# Substitutions in a minibinder against ribosomal protein uL10

The target was bacterial large ribosomal subunit protein uL10.

Target sequence: MNRAQKVEAVQQIGERFGRAAITIATDYRGLNVAEITELRRAIREADGEFLVAKNTLARLAVRDTDAAEIGPLLVGPTGLAFGFSDVVAVAKAVAGFAKEHEALEIKGAVFDGQALSPAQVTQLAAMPSRDELRAKLLALLTTPASMLVRVLAAPAQQMAQVLGARQRQLEEQG

Starting binder sequence: HHHYYSREQLEAALAALEALEQEHLEELDAAFEALIEDGGDADQVRRAARAFKRQLRKNYREVIEELRAEL

The predicted pose of the binder on its target:
Amino acid sequence: MNRAQKVEAVQQIGERFGRAAITIATDYRGLNVAEITELRRAIREADGEFLVAKNTLARLAVRDTDAAEIGPLLVGPTGLAFGFSDVVAVAKAVAGFAKEHEALEIKGAVFDGQALSPAQVTQLAAMPSRDELRAKLLALLTTPASMLVRVLAAPAQQMAQVLGARQRQLEEQG
Amino acid sequence: HHHYYSREQLEAALAALEALEQEHLEELDAAFEALIEDGGDADQVRRAARAFKRQLRKNYREVIEELRAEL
Repeated sequence: MNRAQKVEAVQQIGERFGRAAITIATDYRGLNVAEITELRRAIREADGEFLVAKNTLARLAVRDTDAAEIGPLLVGPTGLAFGFSDVVAVAKAVAGFAKEHEALEIKGAVFDGQALSPAQVTQLAAMPSRDELRAKLLALLTTPASMLVRVLAAPAQQMAQVLGARQRQLEEQG
Repeated sequence: HHHYYSREQLEAALAALEALEQEHLEELDAAFEALIEDGGDADQVRRAARAFKRQLRKNYREVIEELRAEL
């Protein structure tokens, strides 16, 4: 790669770092082409982008961005998953893929100017996404308002009601 | 899409989302305190927890504002 090609590559990587709300660093070496294609699709569905980058170019690109803390994670072959909108959705896509494909290793991430460990990426992926909350809202709107007030005000009653309903259902099926 | 929900239904749904948000914030605190107890760097973990709470609130806010726009 000549100097002009390196400058262009650094600028393109830097643009993605600048737009991203989260960047997840991965080691992808054990994935085959079909698996990498599936990973790219899953990330794109979460409004993200997966990019394989040379660490020297990524380090140059990240210097002047809010993602500078990713530097220590750029060790060994690196695939970068950028999330541009719902940070939780892209974290779920990457963590979910890594759970099903041992060859994908999460090295960590940078989010809100801070480096995250792999465990912290998993915690982020456990949060509700916007789409999951929209589905929850729809369910709440179809539930009688008097029932919602009782459920929210009395967690112990909520648990007892759920367990009681579950037991009656099993007895009727029995 | 316009739904014909009563004011009572809309207010109850809003209150329910706000209560769920608070419950998730408490669960997140507990999860991050467990990471500290398991040997995590307390300063780093607490900074990450604050960023996670901001994201959690953001996701709830966006959905709540969509509901308020229907009122």

All structures and binding effects described here were computed, not measured.

## Trial 1

A48->V, A51->L, Q55->T and N59->Y altered the binder's second helix. A48 had grazed target Q114, L116 and Q120, A51 had met target F111 and D112, and Q55 target V87 and M127. N59 had hydrogen-bonded to target D86 and the P128 backbone.

Applied to the starting design, the set was predicted to favor binding, and all four substitutions were carried forward as the current lead. V48 settled against the residues alanine had grazed, L51 added target Q114, and T55 traded target V87 for F111. Y59 hydrogen-bonded to target D86 and the V87 backbone while lying against V88, S129 and R130. Fuller packing probably outweighed a lost salt bridge from binder R54 to target D112, though no substitution could be credited alone.

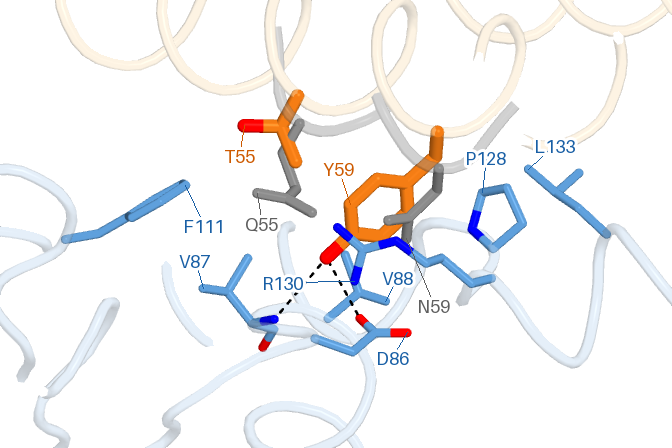
Binder N59->Y and Q55->T near target D86, V87, V88 and F111, with old side chains gray, new ones orange and target residues blue. Each close-up shows one of several predicted models, with close polar atoms joined by dashes; the description keeps to bonds found in a majority of the models.

## Trial 2

The binder received L10->Y, A31->V, Q44->M and E66->D. L10 and A31 had brushed target L141 and Q123, respectively. Q44 had hydrogen-bonded to target Q120 and the A115 backbone, and E66 had formed a salt bridge with target R134.

Relative to the current lead, the set was expected to be very detrimental to binding. No reliable complex emerged. Methionine cannot reproduce glutamine's hydrogen bonds and aspartate has less reach than glutamate, so lost polar contacts may have contributed.

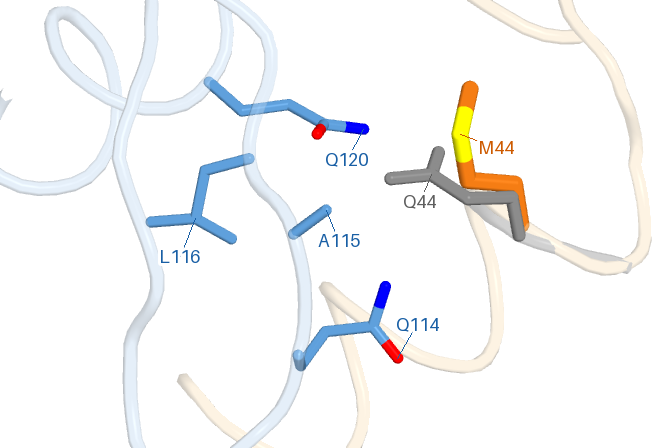
Binder Q44->M, overlaid on the earlier design's pose, near target A115 and Q120.

## Trial 3

Next came binder Q9->F and F52->M. Q9 had skimmed target L141, T143 and A145, while F52 had covered target F111, L116, Q120, Q123, L124 and M127.

This variant was predicted to bind more loosely than the current lead. F9 rested against target L141, T143 and L148, but M52 no longer reached F111 or L116. A flexible chain may have filled this largely hydrophobic patch less well than a broad ring.

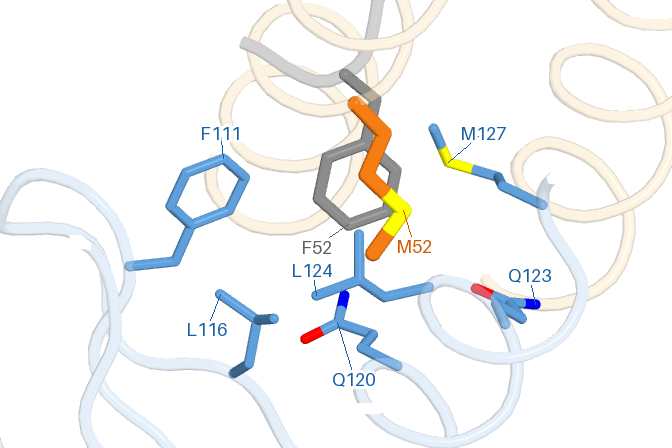
Binder F52->M amid target F111, L116, L124 and M127.

## Trial 4

This trial combined binder L28->F, V48->A, L56->F and V63->T. Both leucines had touched target M127, V48 had met target Q114, L116 and Q120, and V63 had sat against target L133, R134 and L137.

Applied to the current lead, the set strongly disfavored predicted binding. The binder could not be placed with confidence. The new rings may have crowded target M127, and threonine may have brought a hydroxyl into greasy surroundings.

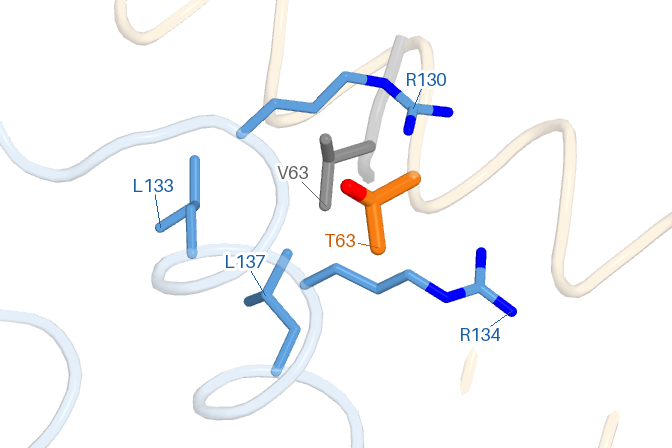
Binder V63->T beside target L133, R134 and L137.

## Trial 5

E8->P, E23->K, F32->L and L35->Y changed the binder's first helix. E8 had originally touched target A145. E23 had grazed target A156 and A160, F32 target Q120 and Q123, and L35 target Q120.

The set was computed to be detrimental to binding relative to the current lead. Of the four new residues, only L32 kept even a slight touch on the target, and binder L28 lost target M127. Such peripheral contacts explained little, although proline may have disturbed the helix.

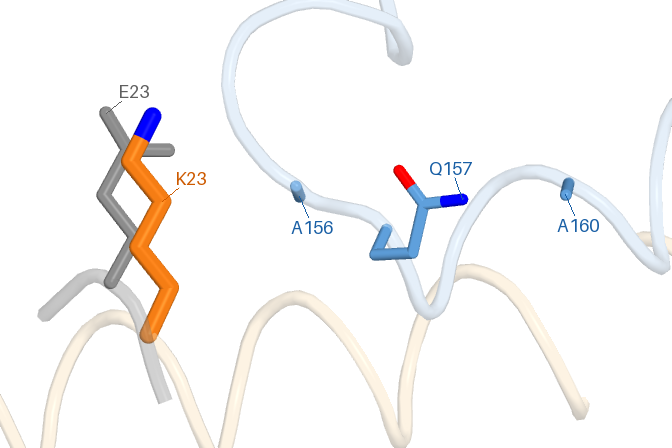
Binder E23->K near target A156, Q157 and A160.

## Trial 6

The binder substitutions were E23->L, Q44->Y, F52->V and E66->W. E23 had lain near target A160, Q44 had bonded to target A115 and Q120, F52 had spanned the patch from target F111 to M127, and E66 had paired with target R134.

Predicted binding was far looser than in the current lead. L23 met target A160 and Y44 kept the hydrogen bonds, but V52 reached only target L124 and M127. W66 lay against target R134 and L138 without a salt bridge. An underfilled patch and a lost charge pair were plausible causes.

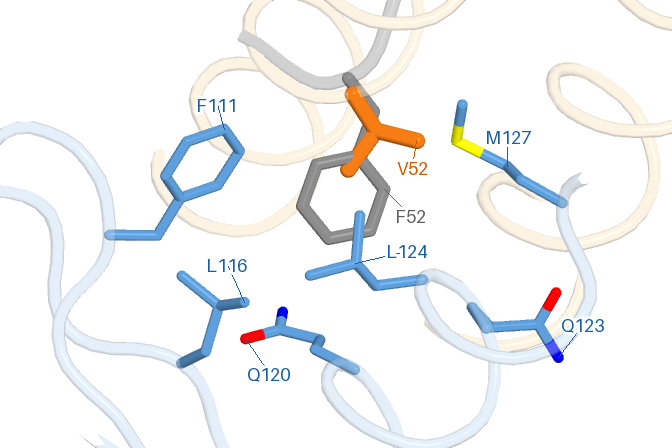
Binder F52->V amid target F111, L116, L124 and M127.

## Trial 7

Binder L20->I was paired with R47->D. L20 had touched target K136 and L163, and R47 had hydrogen-bonded to target Q114.

Applied to the current lead, the pair was predicted to disfavor binding strongly. I20 kept leucine's partners, D47 only grazed target Q114, and binder L28 lost target M127. Aspartate may have been repelled by nearby target D112, but the contacts did not explain so large a drop.

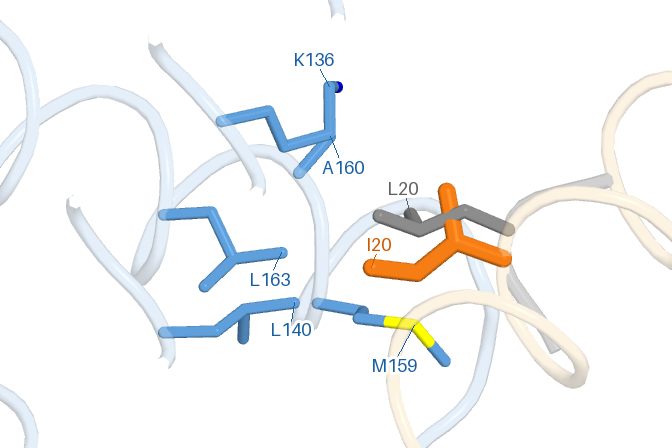
Binder L20->I near target K136, L140 and L163.

## Trial 8

The binder took A31->V, L35->E, F52->E and E66->R. A31 and L35 had brushed target Q123 and Q120, respectively, F52 had occupied the patch around target L124, and E66 had paired with target R134.

The set was expected to be highly detrimental to binding compared with the current lead. No dependable pose was found. Burying a carboxylate among hydrophobic residues and facing one arginine with another could each have been costly.

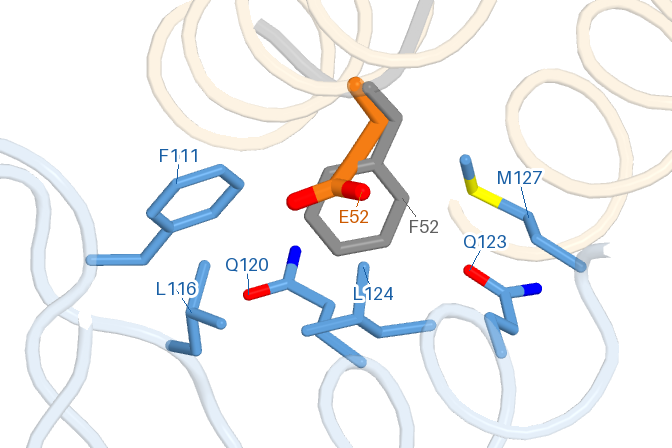
Binder F52->E, overlaid on the earlier design's pose, amid target F111, L116, L124 and M127.

## Trial 9

This trial made binder A15->G, L28->F, L51->E and Y59->W. A15 had skimmed target L152, L28 had touched target M127, and L51 had met target F111, D112 and Q114. Y59 had hydrogen-bonded to target D86 and V87.

The variant was predicted to bind much more loosely than the current lead. Its placement was uncertain. Possible causes included glutamate repelling target D112, the loss of tyrosine's hydroxyl, and glycine weakening the helix.

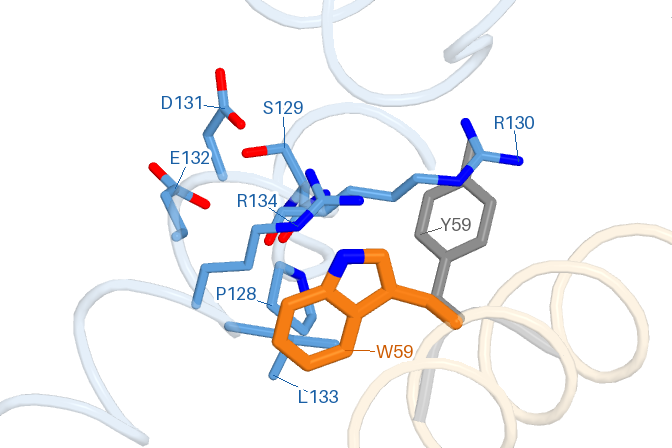
Binder Y59->W, overlaid on the earlier design's pose, near target P128, S129 and R130.

## Trial 10

The binder received A13->F, E23->I, L51->F and E62->D. A13 had nestled against target L140 and L141, E23 had grazed target A156 and A160, L51 had adjoined target F111, and E62 had formed a salt bridge with target R130.

Applied to the current lead, the set greatly disfavored modelled binding. No convincing complex formed. A ring may not have fitted where alanine sat so close to the target.

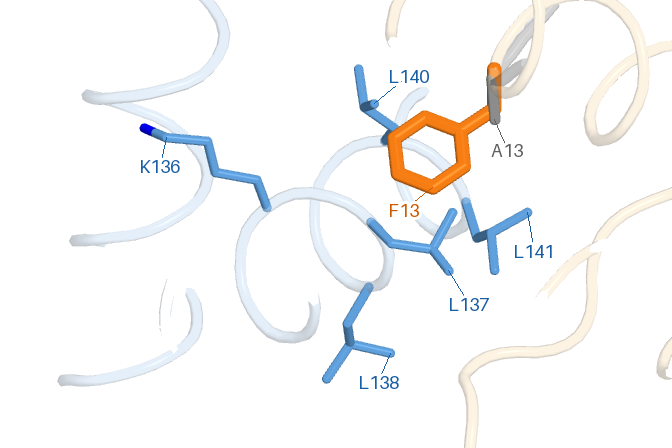
Binder A13->F, overlaid on the earlier design's pose, near target L137, L140 and L141.

## Trial 11

Binder A16->I, F32->Y, Q44->T and V63->T came together. A16 had touched target L140, F32 had brushed target Q120 and Q123, Q44 had bonded to target A115 and Q120, and V63 had met target L133, R134 and L137.

Relative to the current lead, these were predicted to be very detrimental to binding. The pose was unresolved. V63->T had also featured in trial 4, which cast suspicion on a polar group there without isolating it.

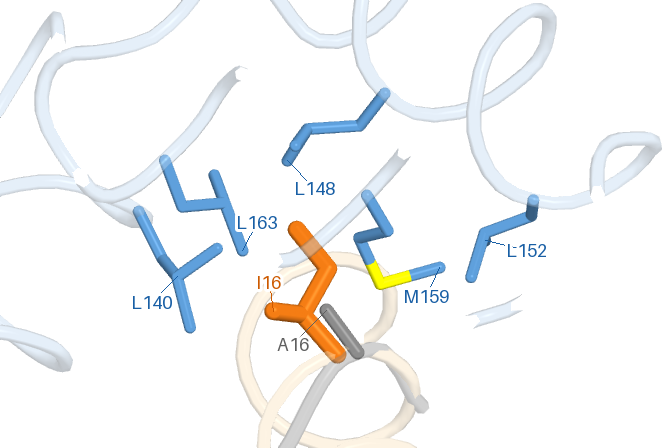
Binder A16->I, overlaid on the earlier design's pose, near target L140, L148 and L152.

## Trial 12

The binder substitutions were A16->V, A31->G, Q44->N and T55->Q. A16 had touched target L140, A31 had grazed target Q123, Q44 had bonded to target A115 and Q120, and T55 had met target F111 and M127.

Modelled binding was looser than in the current lead. V16 added target L148 and L152, and Q55 added target V87, but the shorter N44 lost the bond to target A115. That loss, or glycine in a helix, may have outweighed the extra packing.

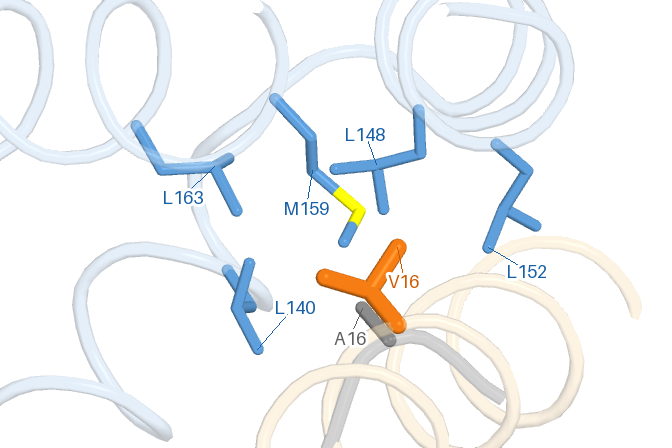
Binder A16->V near target L140, L148 and L152.

## Trial 13

This trial combined binder E23->M, L28->A, L51->Y and Y60->A. E23 had skimmed target A156 and A160, while L28, L51 and Y60 had leaned on target M127, F111 and L133, respectively.

Applied to the current lead, the set was computed to disfavor binding heavily. No trustworthy arrangement emerged. The alanines probably removed useful packing, and a ring at binder position 51 may have fitted poorly, as perhaps in trial 10.

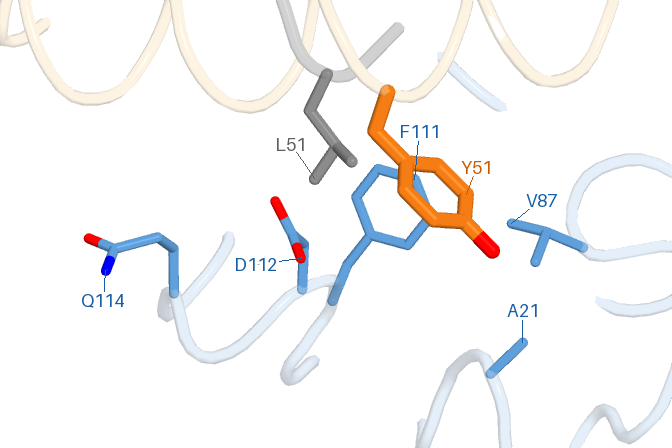
Binder L51->Y, overlaid on the earlier design's pose, near target F111, D112 and Q114.

## Trial 14

Binder A16->M accompanied R47->A. A16 had touched target L140, and R47 had hydrogen-bonded to target Q114.

The pair was expected to be about neutral for binding, and the current lead stayed. M16 added target V151 and L152, while A47 lost the hydrogen bond. Either the effects cancelled or both were small. Arginine thus seemed dispensable, suggesting that its loss alone did not explain trial 7.

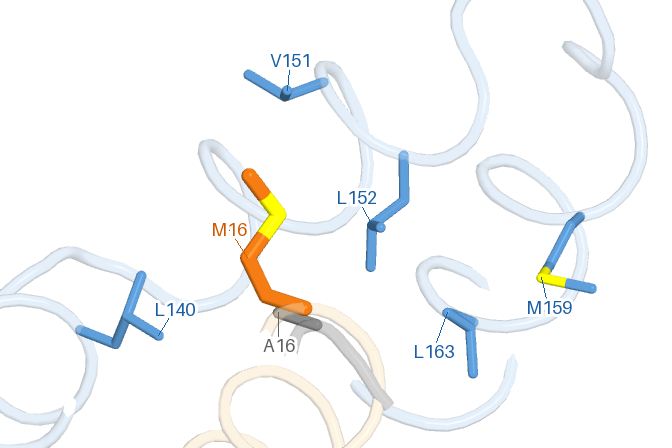
Binder A16->M near target L140, V151 and L152.

## Trial 15

The binder took V48->A and L67->T. V48 had met target Q114, L116 and Q120, and L67 had rested on target L137 and L141.

Predicted binding was about the same as that of the current lead, which was retained. A48 made only faint contact and T67 lost target L141, but binder R54 regained its salt bridge with target D112, perhaps compensating. V48->A therefore seemed unlikely to have driven the drop in trial 4 alone.

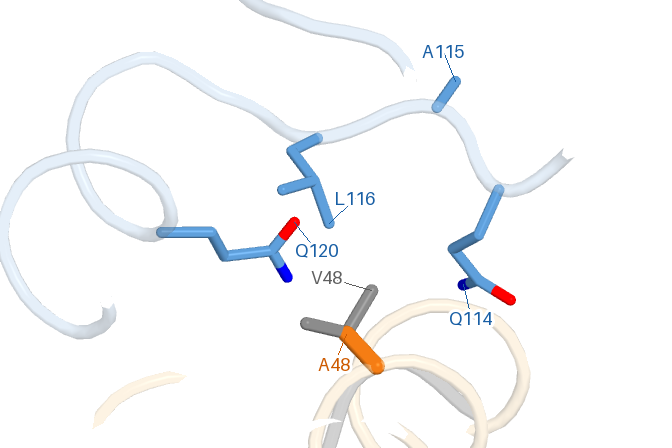
Binder V48->A near target Q114, L116 and Q120.

## Trial 16

Binder A16->V was combined with L20->D. A16 had touched target L140, and L20 had lain against target K136 and L163.

Applied to the current lead, the pair was predicted to favor binding, and both substitutions were carried forward. V16 met target L140, L148 and L152, while D20 gave up L163 and formed a salt bridge with target K136. Binder Q9 gained hydrogen bonds to the target backbone at L140, T143 and A145. Valine had packed the same way in trial 12, so the difference may have come from the new charge pair or from omitting that trial's other substitutions.

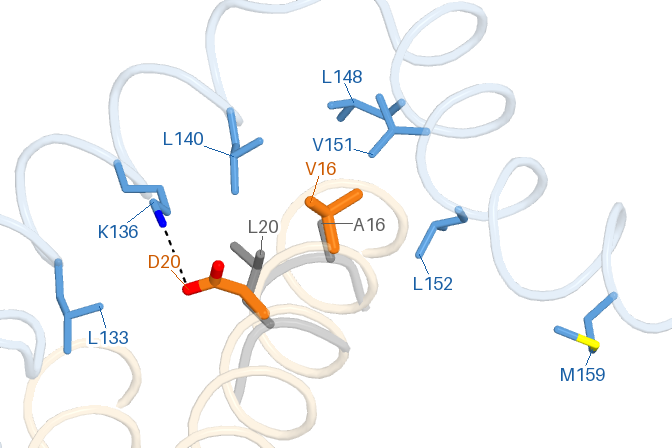
Binder A16->V and L20->D near target K136, L140, L148 and L152.

## Trial 17

The binder received V48->Q and L67->V. V48 had met target Q114, L116 and Q120, and L67 target L137 and L141.

The pair was computed to be detrimental to binding relative to the current lead. Q48 hydrogen-bonded to target Q114, A115 and Q120, but binder Q44 lost its own bonds to the latter two, and V67 lost target L141. Since shortening binder residue 67 had been tolerated in trial 15, competition between the glutamines seemed the likelier cause.

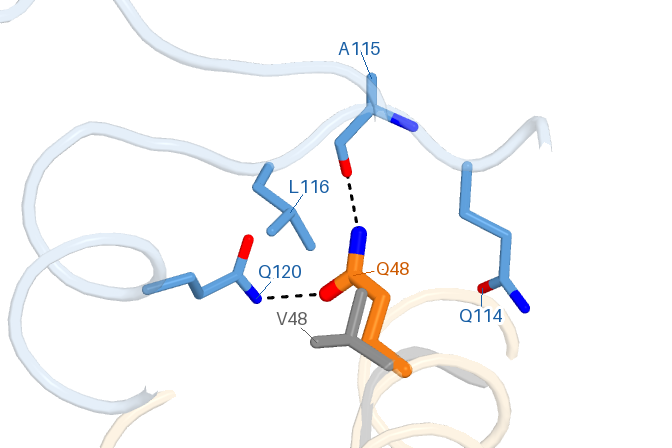
Binder V48->Q near target Q114, A115, L116 and Q120.

## What the predictions favored

The best design came from trial 16 and carried A16->V, L20->D, A48->V, A51->L, Q55->T and N59->Y. It was predicted to bind better than the starting design, with a confidently modelled interface.

Final binder sequence: HHHYYSREQLEAALAVLEADEQEHLEELDAAFEALIEDGGDADQVRRVARLFKRTLRKYYREVIEELRAEL

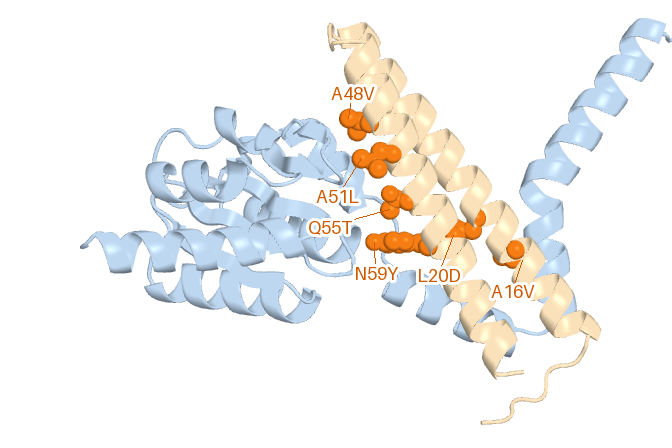
The final complex, with the target pale blue, the binder pale orange and side chains that differ from the start as orange spheres.

The predictions favored a hydrophobic center, with binder F52 spanning target F111, L116, L124 and M127, flanked by binder V48, L51, T55 and L56. Along the target's L133 to L152 stretch, they favored a small residue at binder position 13 and aliphatic ones at 16 and 63.

Around this packing, the preferred binder had acidic D20, E62 and E66 facing target K136, R130 and R134, respectively. Binder Y59 bonded to target D86 and V87, binder Q44 to target A115 and Q120, and binder Q9 to the target backbone near T143. Binder positions 47, 48 and 67 tolerated some smaller side chains.

The predictions argued against replacing binder F52, placing rings at binder positions 13, 28 or 51, putting acids near target D112, introducing threonine at binder position 63, and competing with binder Q44. Because substitutions always came in groups, each of these preferences remained an inference.